# Side-chain changes in a minibinder for a DMP19 domain protein

Our target is the DNA mimic protein DMP19 C-terminal domain-containing protein from Brevundimonas.

Target sequence: MSYWDLVEPYWDDVRIYDEPGVFTAQLARLPEPSRHLFVTHWTQSEIQNGGLGQFFSNHTGILAPEAVVGFQALGMPETSAQLALAMRAFGEAYPRERAARGGVTPSTEIEDRFADLLETEAGGFWDAADRYALKNEAAQRKLDGSGRAS

Starting binder sequence: SNFLIKSIVRITAAGLYLEPTPEVDEDLEEIEELLEELFEEIKERKEEGEEAVEELIEEFAEEAREIFEKTAGDDAEKVIGGVKRELKMVARAL

Co-folded model of the target and the binder:
């Protein structure tokens, strides 16, 4: 079983281009394990594509607060902490609107540390995500497979 | 399978700030089709080693270059580079 099995049924249910309140409500409707996997998958995908700076400046950056929680839930607390540290460049209130996140370029040290953590913490993101998904599969089945059958 | 392709397309669209128009949707569909072909080729040839997979990713990038230039303009090289970096990671999951 791959963690994609818990994310794919909801892939089209959450829209990052909608207003932040709409996005937040859409995300909250996902089962908790699927929600954590959704936000961490998308976050690491964008960061693998173009780094933390790209992630923060793109629409995908709206996910950052939820991704902090998600990485913690996946057993990647150092990755979670490094993301939260990088978010401090925006002050105490991370801006949900994309326009307010432009112009921030994390240092090379921060970028390299995050990339290393994605590769190595808990055996790397893919392994951590798969273990989390397997651990929570029984909970999803008790919810009558609603995440897959809806 | 199709999930990873949709993920890459969504990341690409997000980074380009693309307004939804028929032309943009059509261009993204072309990228999606090229990615489907790439994924099939990777599955067939991945046992040949990482170098063969990297060659396939470069071929995809060349085939998709005109579309990226049309949709991304001056940002095309950045977008192509990001997609190639992500594809190297995704290929390990195929």
């Amino acid at each position: 079983m791959s963690y994609w099995d818990l994310v794919e049924p909801y892939w089209d249910d959450v829209r990052i281009y909608d207003e932040p309140g709409v996005f937040t409500a859409q995300l909250a409707r996902l089962p908790e394990p699927s929600r954590h996997l959704f936000v961490t998958h998308w976050t690491q995908s964008e960061i693998q594509n173009g780094g933390l700076g790209q992630f923060f400046s793109n629409h995908t950056g709206i996910l950052a607060p939820e991704a902090v929680v998600g990485f913690q839930a996946l057993g990647m607390p150092e990755t979670s902490a490094q993301l939260a540290l990088a978010m401090r460049a925006f002050g105490e209130a991370y801006p949900r609107e994309r326009a307010a996140r432009g112009g921030v370029t994390p240092s090379t040290e921060i970028e390299d540390r995050f990339a290393d953590l994605l590769e190595t913490e808990a055996g790397g993101f893919w392994d951590a995500a798969d273990r989390y998904a397997l651990k929570n599969e029984a909970a999803q089945r008790k919810l009558d497979g609603s995440g897959r059958a809806s | 399978s199709n999930f990873l392709i949709k993920s890459i397309v969504r990341i690409t669209a997000a980074g380009l700030y693309l307004e939804p128009t028929p032309e943009v949707d059509e261009d993204l569909e072309e990228i999606e089709e090229l990615l489907e072909e790439l994924f099939e080729e990777i599955k067939e040839r991945k046992e040949e080693g990482e170098e063969a997979v990297e060659e396939l990713i470069e071929e995809f990038a060349e085939e998709a270059r005109e579309i990226f230039e049309k949709t991304a303009g001056d940002d095309a090289e950045k977008v192509i580079g990001g997609v190639k970096r992500e594809l190297k990671m995704v290929a390990r999951a195929l």

All structures and outcomes here are computed rather than measured, with each variant judged by the score a structure prediction model gives its interface.

## 1. Isoleucine 11 to glutamine

We begin in the binder's first helix, changing isoleucine 11 to glutamine, and the variant is superior by the score. Ile11 rests against the target's Trp42, Ser45, Glu46 and Asn49. Gln11 gives up Trp42, stays against the others and adds a hydrogen bond to the backbone of Glu46.

Much of this patch is polar, so an amide probably suits it better than a hydrocarbon. This variant becomes the parent, the design we build on and compare against.

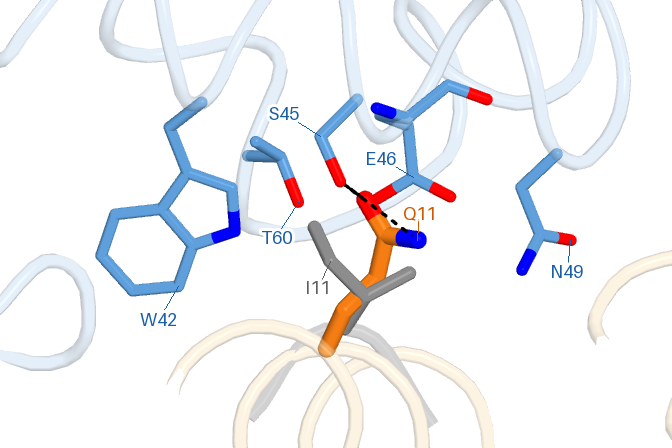
Isoleucine 11 to glutamine, with the old side chain gray, the new one orange, and target residues including Trp42, Ser45, Glu46 and Asn49 blue. Here and below, any dashes link polar atoms that lie close in one sampled model; the text goes by what most predictions agree on, which may be fewer bonds.

## 2. Asparagine 2 to glycine, phenylalanine 3 to tyrosine

Next we change asparagine 2 to glycine and phenylalanine 3 to tyrosine. By the score, the pair is far inferior, so the parent stays. In the parent's first helix, Asn2 has no consistent partner, while Phe3 nestles among the target's Trp4, Val7, Glu8, Trp11 and His41.

The model cannot place the variant reliably. An added hydroxyl may fit that pocket poorly, or glycine may loosen the helix, but we cannot separate the two.

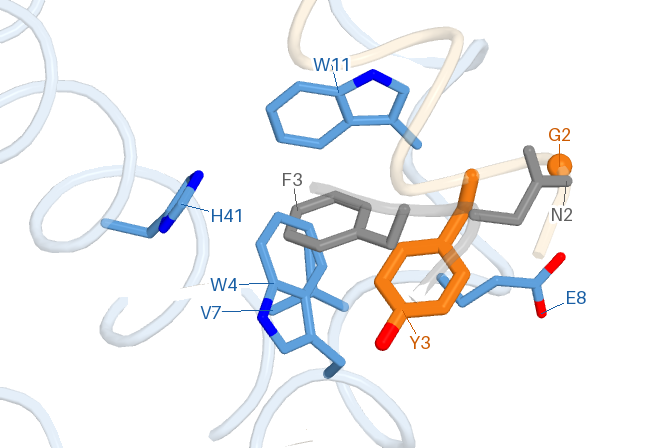
Phenylalanine 3 to tyrosine and asparagine 2 to glycine, with target Trp4, Val7, Glu8, Trp11 and His41.

## 3. Glycine 15 to serine, leucine 16 to glycine

Where the first helix runs into a loop, we change glycine 15 to serine and leucine 16 to glycine. This variant scores as superior, and both changes carry forward.

Gly15 only grazes the target's Asn58, whereas Ser15 hydrogen-bonds to it through the binder's backbone. Leu16 has no lasting contact, and Gly16 brushes Asn58. Elsewhere, binder Tyr17 leaves target Arg98, and binder Ala93 leaves target Trp4. Perhaps the end of the helix settles more favorably, though neither change can take the credit alone.

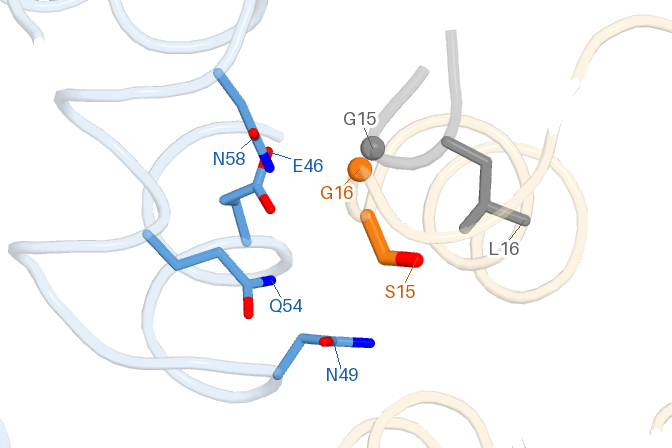
Glycine 15 to serine and leucine 16 to glycine, with target Glu46, Asn49, Gln54 and Asn58.

## 4. Glutamate 86 to asparagine

Moving to the fourth helix, we change glutamate 86 to asparagine. The result is far inferior by the score, and we set it aside. Glu86 hydrogen-bonds to target Ser45 and lies against both Ser45 and Gln48. Asn86 keeps the bond but loses the packing.

The binder's Phe3 also loses target His41, although its Ser7 gains target Trp4 and its Arg85 gains packing against target Gln48. Glutamate's reach or charge may matter beyond the hydrogen bond itself.

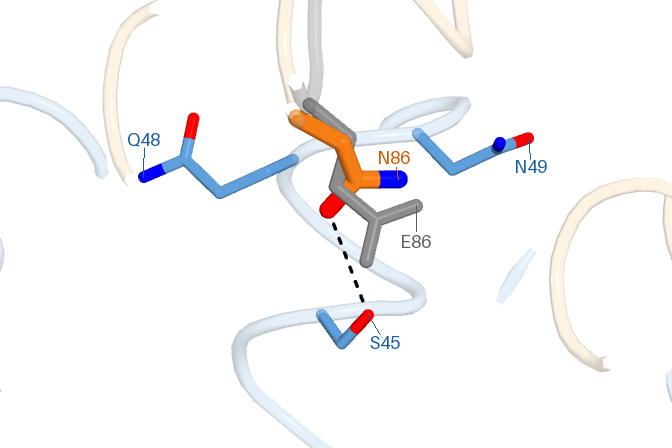
Glutamate 86 to asparagine, with target Ser45, Gln48 and Asn49.

## 5. Arginine 85 to tyrosine

Next door, changing arginine 85 to tyrosine gives a far inferior score, and we keep arginine. Arg85 donates a hydrogen bond to the backbone of target Asn49. A rigid ring plausibly cannot copy that long, flexible donor, but the variant has no dependable modelled position in which to check this.

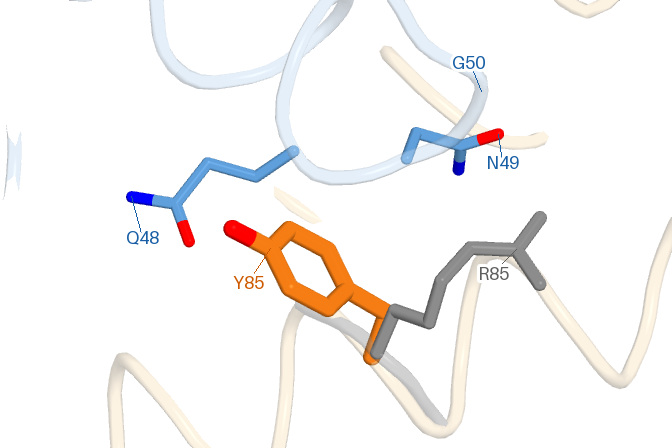
Arginine 85 to tyrosine, laid onto the parent's pose, with target Gln48, Asn49 and Gly50.

## 6. Lysine 6 to isoleucine, methionine 89 to alanine

Now we combine lysine 6 to isoleucine with methionine 89 to alanine. The score rates this far inferior, and neither is kept. Lys6, in the first helix, just reaches target Trp11, while Met89, in the fourth, leans on target Gln48.

The variant's placement is uncertain. Trimming methionine could remove useful packing, but the isoleucine could equally be responsible.

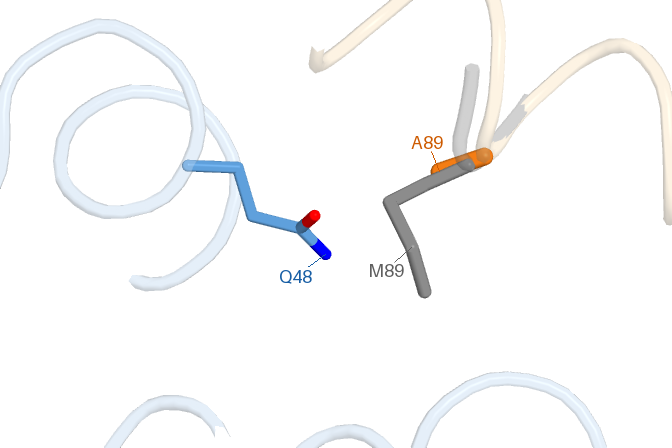
Methionine 89 to alanine, laid onto the parent's pose, with target Gln48.

## 7. Arginine 10 to aspartate

Back in the first helix, we reverse a charge, arginine 10 to aspartate. This is superior by the score and becomes the parent. Arg10 lies against the target's Trp11 and Trp42, bonds to the Trp11 backbone and forms a salt bridge with Asp12. Asp10 hydrogen-bonds to Trp11 but puts its negative charge near that of Asp12.

That looks like a poor trade until we notice the binder's Lys6, one helical turn away. It now settles against Trp11 and takes over the salt bridge to Asp12, which may explain the gain.

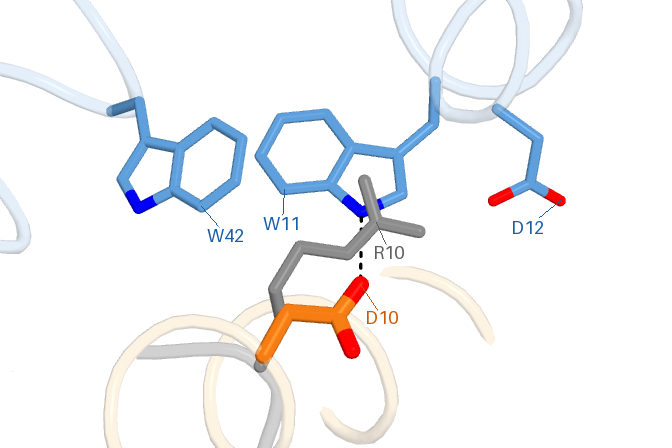
Arginine 10 to aspartate, with target Trp11, Asp12 and Trp42.

## 8. Serine 1 to asparagine, leucine 4 to valine

At the binder's amino end, we change serine 1 to asparagine and leucine 4 to valine. The variant is far inferior by the score and is dropped. Asn1 still touches target Trp4 but lacks the hydrogen bond that Ser1 makes to it. Leu4, in the first helix, spans target Trp4 and Trp126, while the shorter Val4 reaches only Trp4. Either loss could account for the decline.

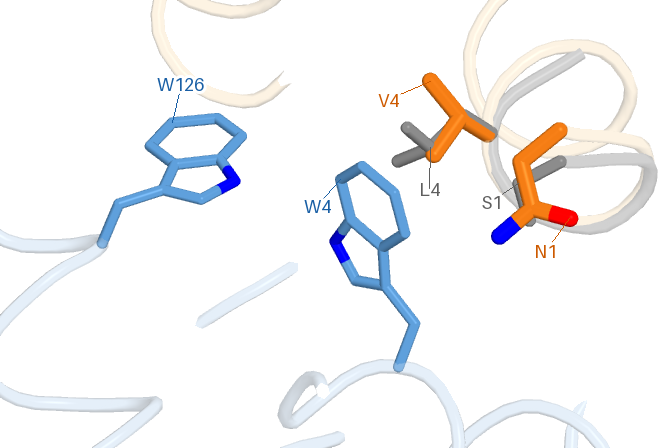
Leucine 4 to valine and serine 1 to asparagine, with target Trp4 and Trp126.

## 9. Aspartate 10 to tryptophan, tyrosine 17 to serine

Changing aspartate 10 to tryptophan along with tyrosine 17 to serine proves far inferior by the score, so the parent stands. There, Asp10 bonds to target Trp11, and the binder's loop residue Tyr17 skims target Gln54.

No trustworthy arrangement emerges for the variant. A bulky tryptophan might crowd the interface, though we cannot rule out the loop change.

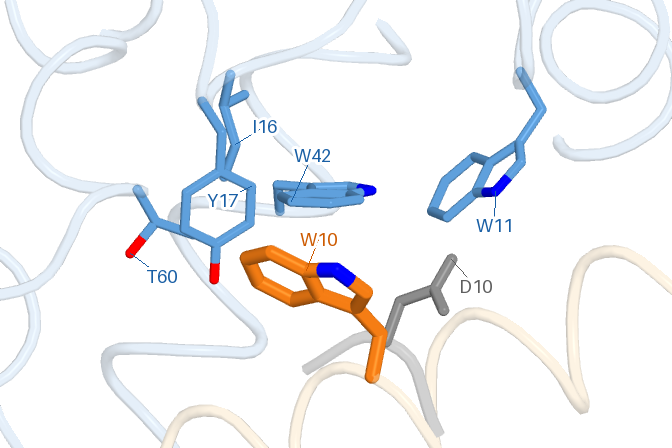
Aspartate 10 to tryptophan, with target Trp11, Ile16, Tyr17, Trp42 and Thr60.

## 10. Lysine 6 to leucine, glutamate 86 to glycine

Here we change lysine 6 to leucine and glutamate 86 to glycine. The score is far inferior, and we keep neither. In the current parent, Lys6 meets target Trp11 and Asp12, while Glu86 both touches and hydrogen-bonds to target Ser45 and Asn49.

Leucine cannot form a salt bridge and glycine has no side chain, so both helices may lose anchors. The model is unsure where this variant sits.

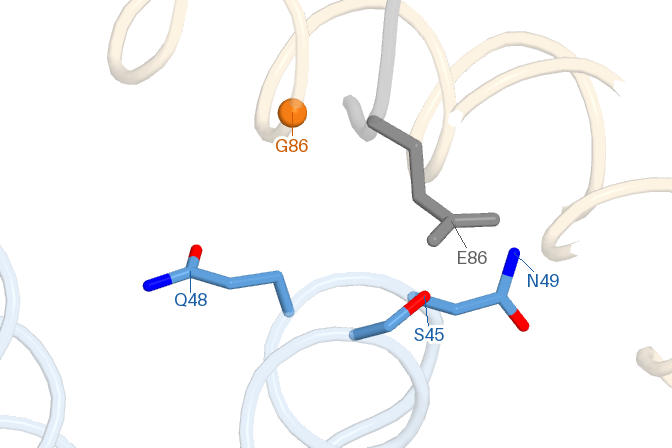
Glutamate 86 to glycine, with target Ser45, Gln48 and Asn49.

## 11. Leucine 4 to arginine

On its own, leucine 4 to arginine scores as far inferior, and leucine stays. Leu4 offers a compact, nonpolar surface to target Trp4 and Trp126. Arginine is longer and costly to shield from water, which probably suits this spot poorly, although the prediction is too uncertain to show its contacts.

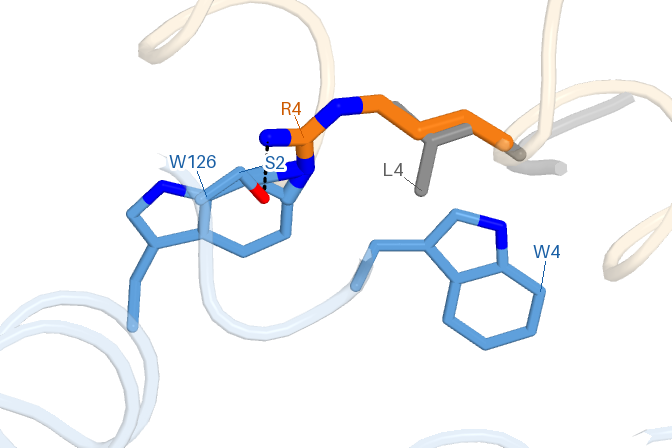
Leucine 4 to arginine, with target Ser2, Trp4 and Trp126.

## 12. Glutamine 11 to glycine

What about changing glutamine 11 to glycine? It is inferior by the score, so we retain glutamine. In this parent, Gln11 hydrogen-bonds to target Trp42 and Glu46 and fits against Ser45, Glu46 and Asn49. Gly11 has only glancing contact with Trp42 and Glu46.

The binder's Glu86 also loses its bond and packing with target Asn49, suggesting that Gln11 helps organize a patch that both helices share.

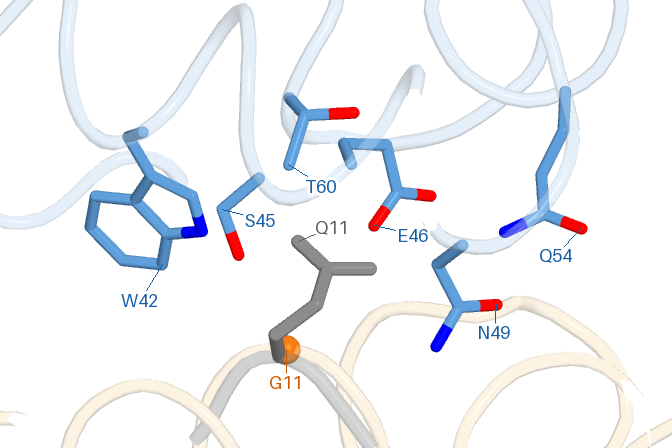
Glutamine 11 to glycine, with target residues including Trp42, Ser45, Glu46 and Asn49.

## 13. Leucine 4 to lysine

We now change leucine 4 to lysine. By the score it is far inferior, and the parent is unchanged. Like leucine, Lys4 lies against target Trp4 and Trp126, so the local contacts do not explain the result.

Farther away, binder Ser7 gains target Trp4, but binder Phe3 loses target His41 and binder Glu86 loses target Asn49. Accommodating a charge here may shift the wider interface.

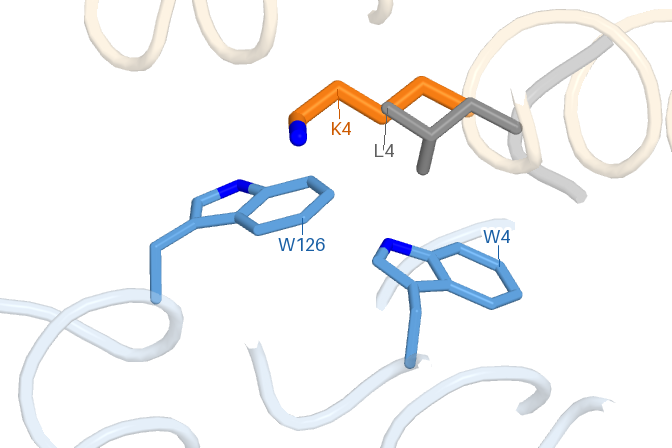
Leucine 4 to lysine, with target Trp4 and Trp126.

## 14. Phenylalanine 3 to arginine, glutamate 86 to aspartate

Pairing phenylalanine 3 to arginine with glutamate 86 to aspartate yields a far inferior score, and both are discarded. Arginine would bring charge into the largely aromatic pocket that Phe3 fills. Aspartate keeps the charge of Glu86 but may fall short of target Ser45 and Asn49. With no reliable complex predicted, both explanations remain open.

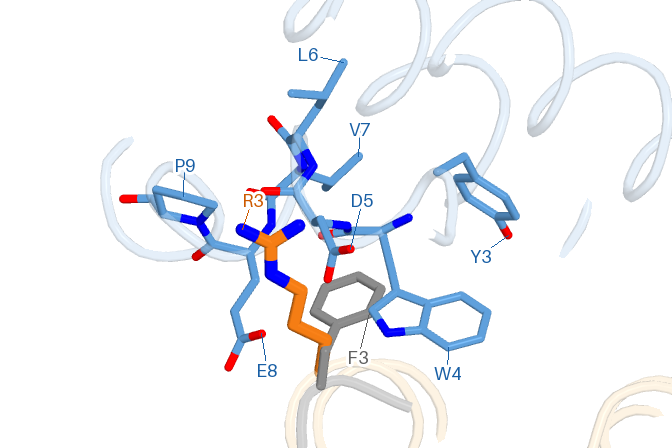
Phenylalanine 3 to arginine, laid onto the parent's pose, with target residues including Trp4, Val7 and Glu8.

## 15. Leucine 4 to tyrosine, arginine 85 to methionine

We change leucine 4 to tyrosine and arginine 85 to methionine. This variant is far inferior by the score, and we stay with the parent. Tyrosine may be too large for leucine's place against target Trp4 and Trp126. Methionine cannot supply the hydrogen bonds that Arg85 makes to the backbone of target Gln48 and Asn49. The model settles on no convincing placement, and either change could be the cause.

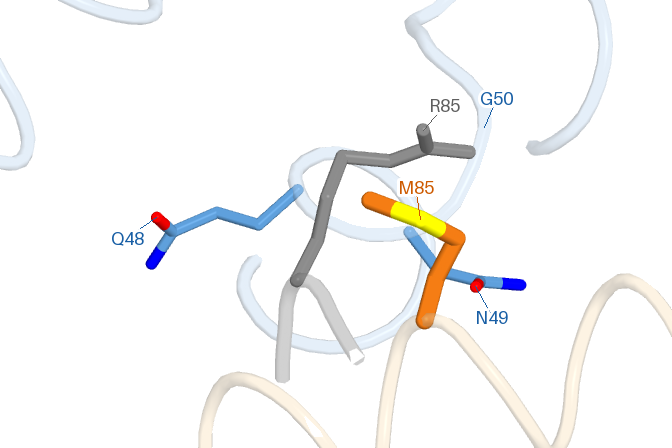
Arginine 85 to methionine, with target Gln48, Asn49 and Gly50.

## What the predictions favor

The best design in the series is variant 7, far superior to the start by the score and with a confidently predicted interface. It carries arginine 10 to aspartate, isoleucine 11 to glutamine, glycine 15 to serine and leucine 16 to glycine.

Final binder sequence: SNFLIKSIVDQTAASGYLEPTPEVDEDLEEIEELLEELFEEIKERKEEGEEAVEELIEEFAEEAREIFEKTAGDDAEKVIGGVKRELKMVARAL

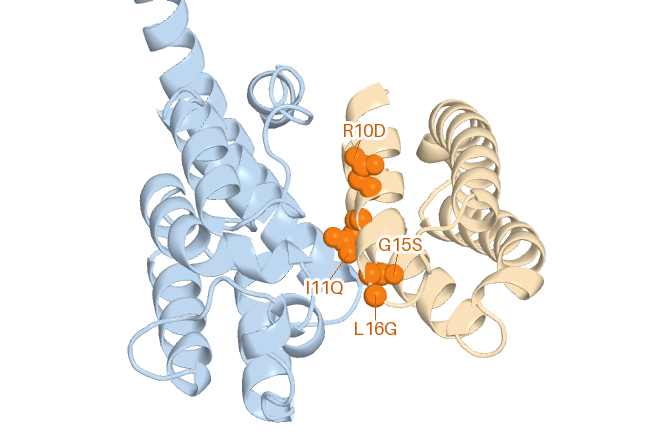
The whole final complex, with the target pale blue, the binder pale orange and the side chains that differ from the start as orange spheres.

So what does this target want? Early in the binder's first helix, the predictions favor nonpolar side chains: Phe3 among target Trp4, Val7, Glu8, Trp11 and His41, and Leu4 across target Trp4 and Trp126.

Farther along, they favor polar partners. The binder's Gln11 bonds to target Trp42 and Glu46, its Asp10 bonds to target Trp11 while its Lys6 pairs with target Asp12, and its backbone at Ala14 and Ser15 meets target Asn58. On the fourth helix, they favor long polar side chains, with Arg85 reaching the backbone of target Gln48 and Asn49, and Glu86 reaching target Ser45 and Asn49.

The single changes argue against a positive charge at binder position 4, glycine at 11, tyrosine at 85 and asparagine at 86. The predictions also discourage replacing the binder's Ser1, Phe3, Lys6 or Met89, but that advice is less certain, because we see those changes only in pairs.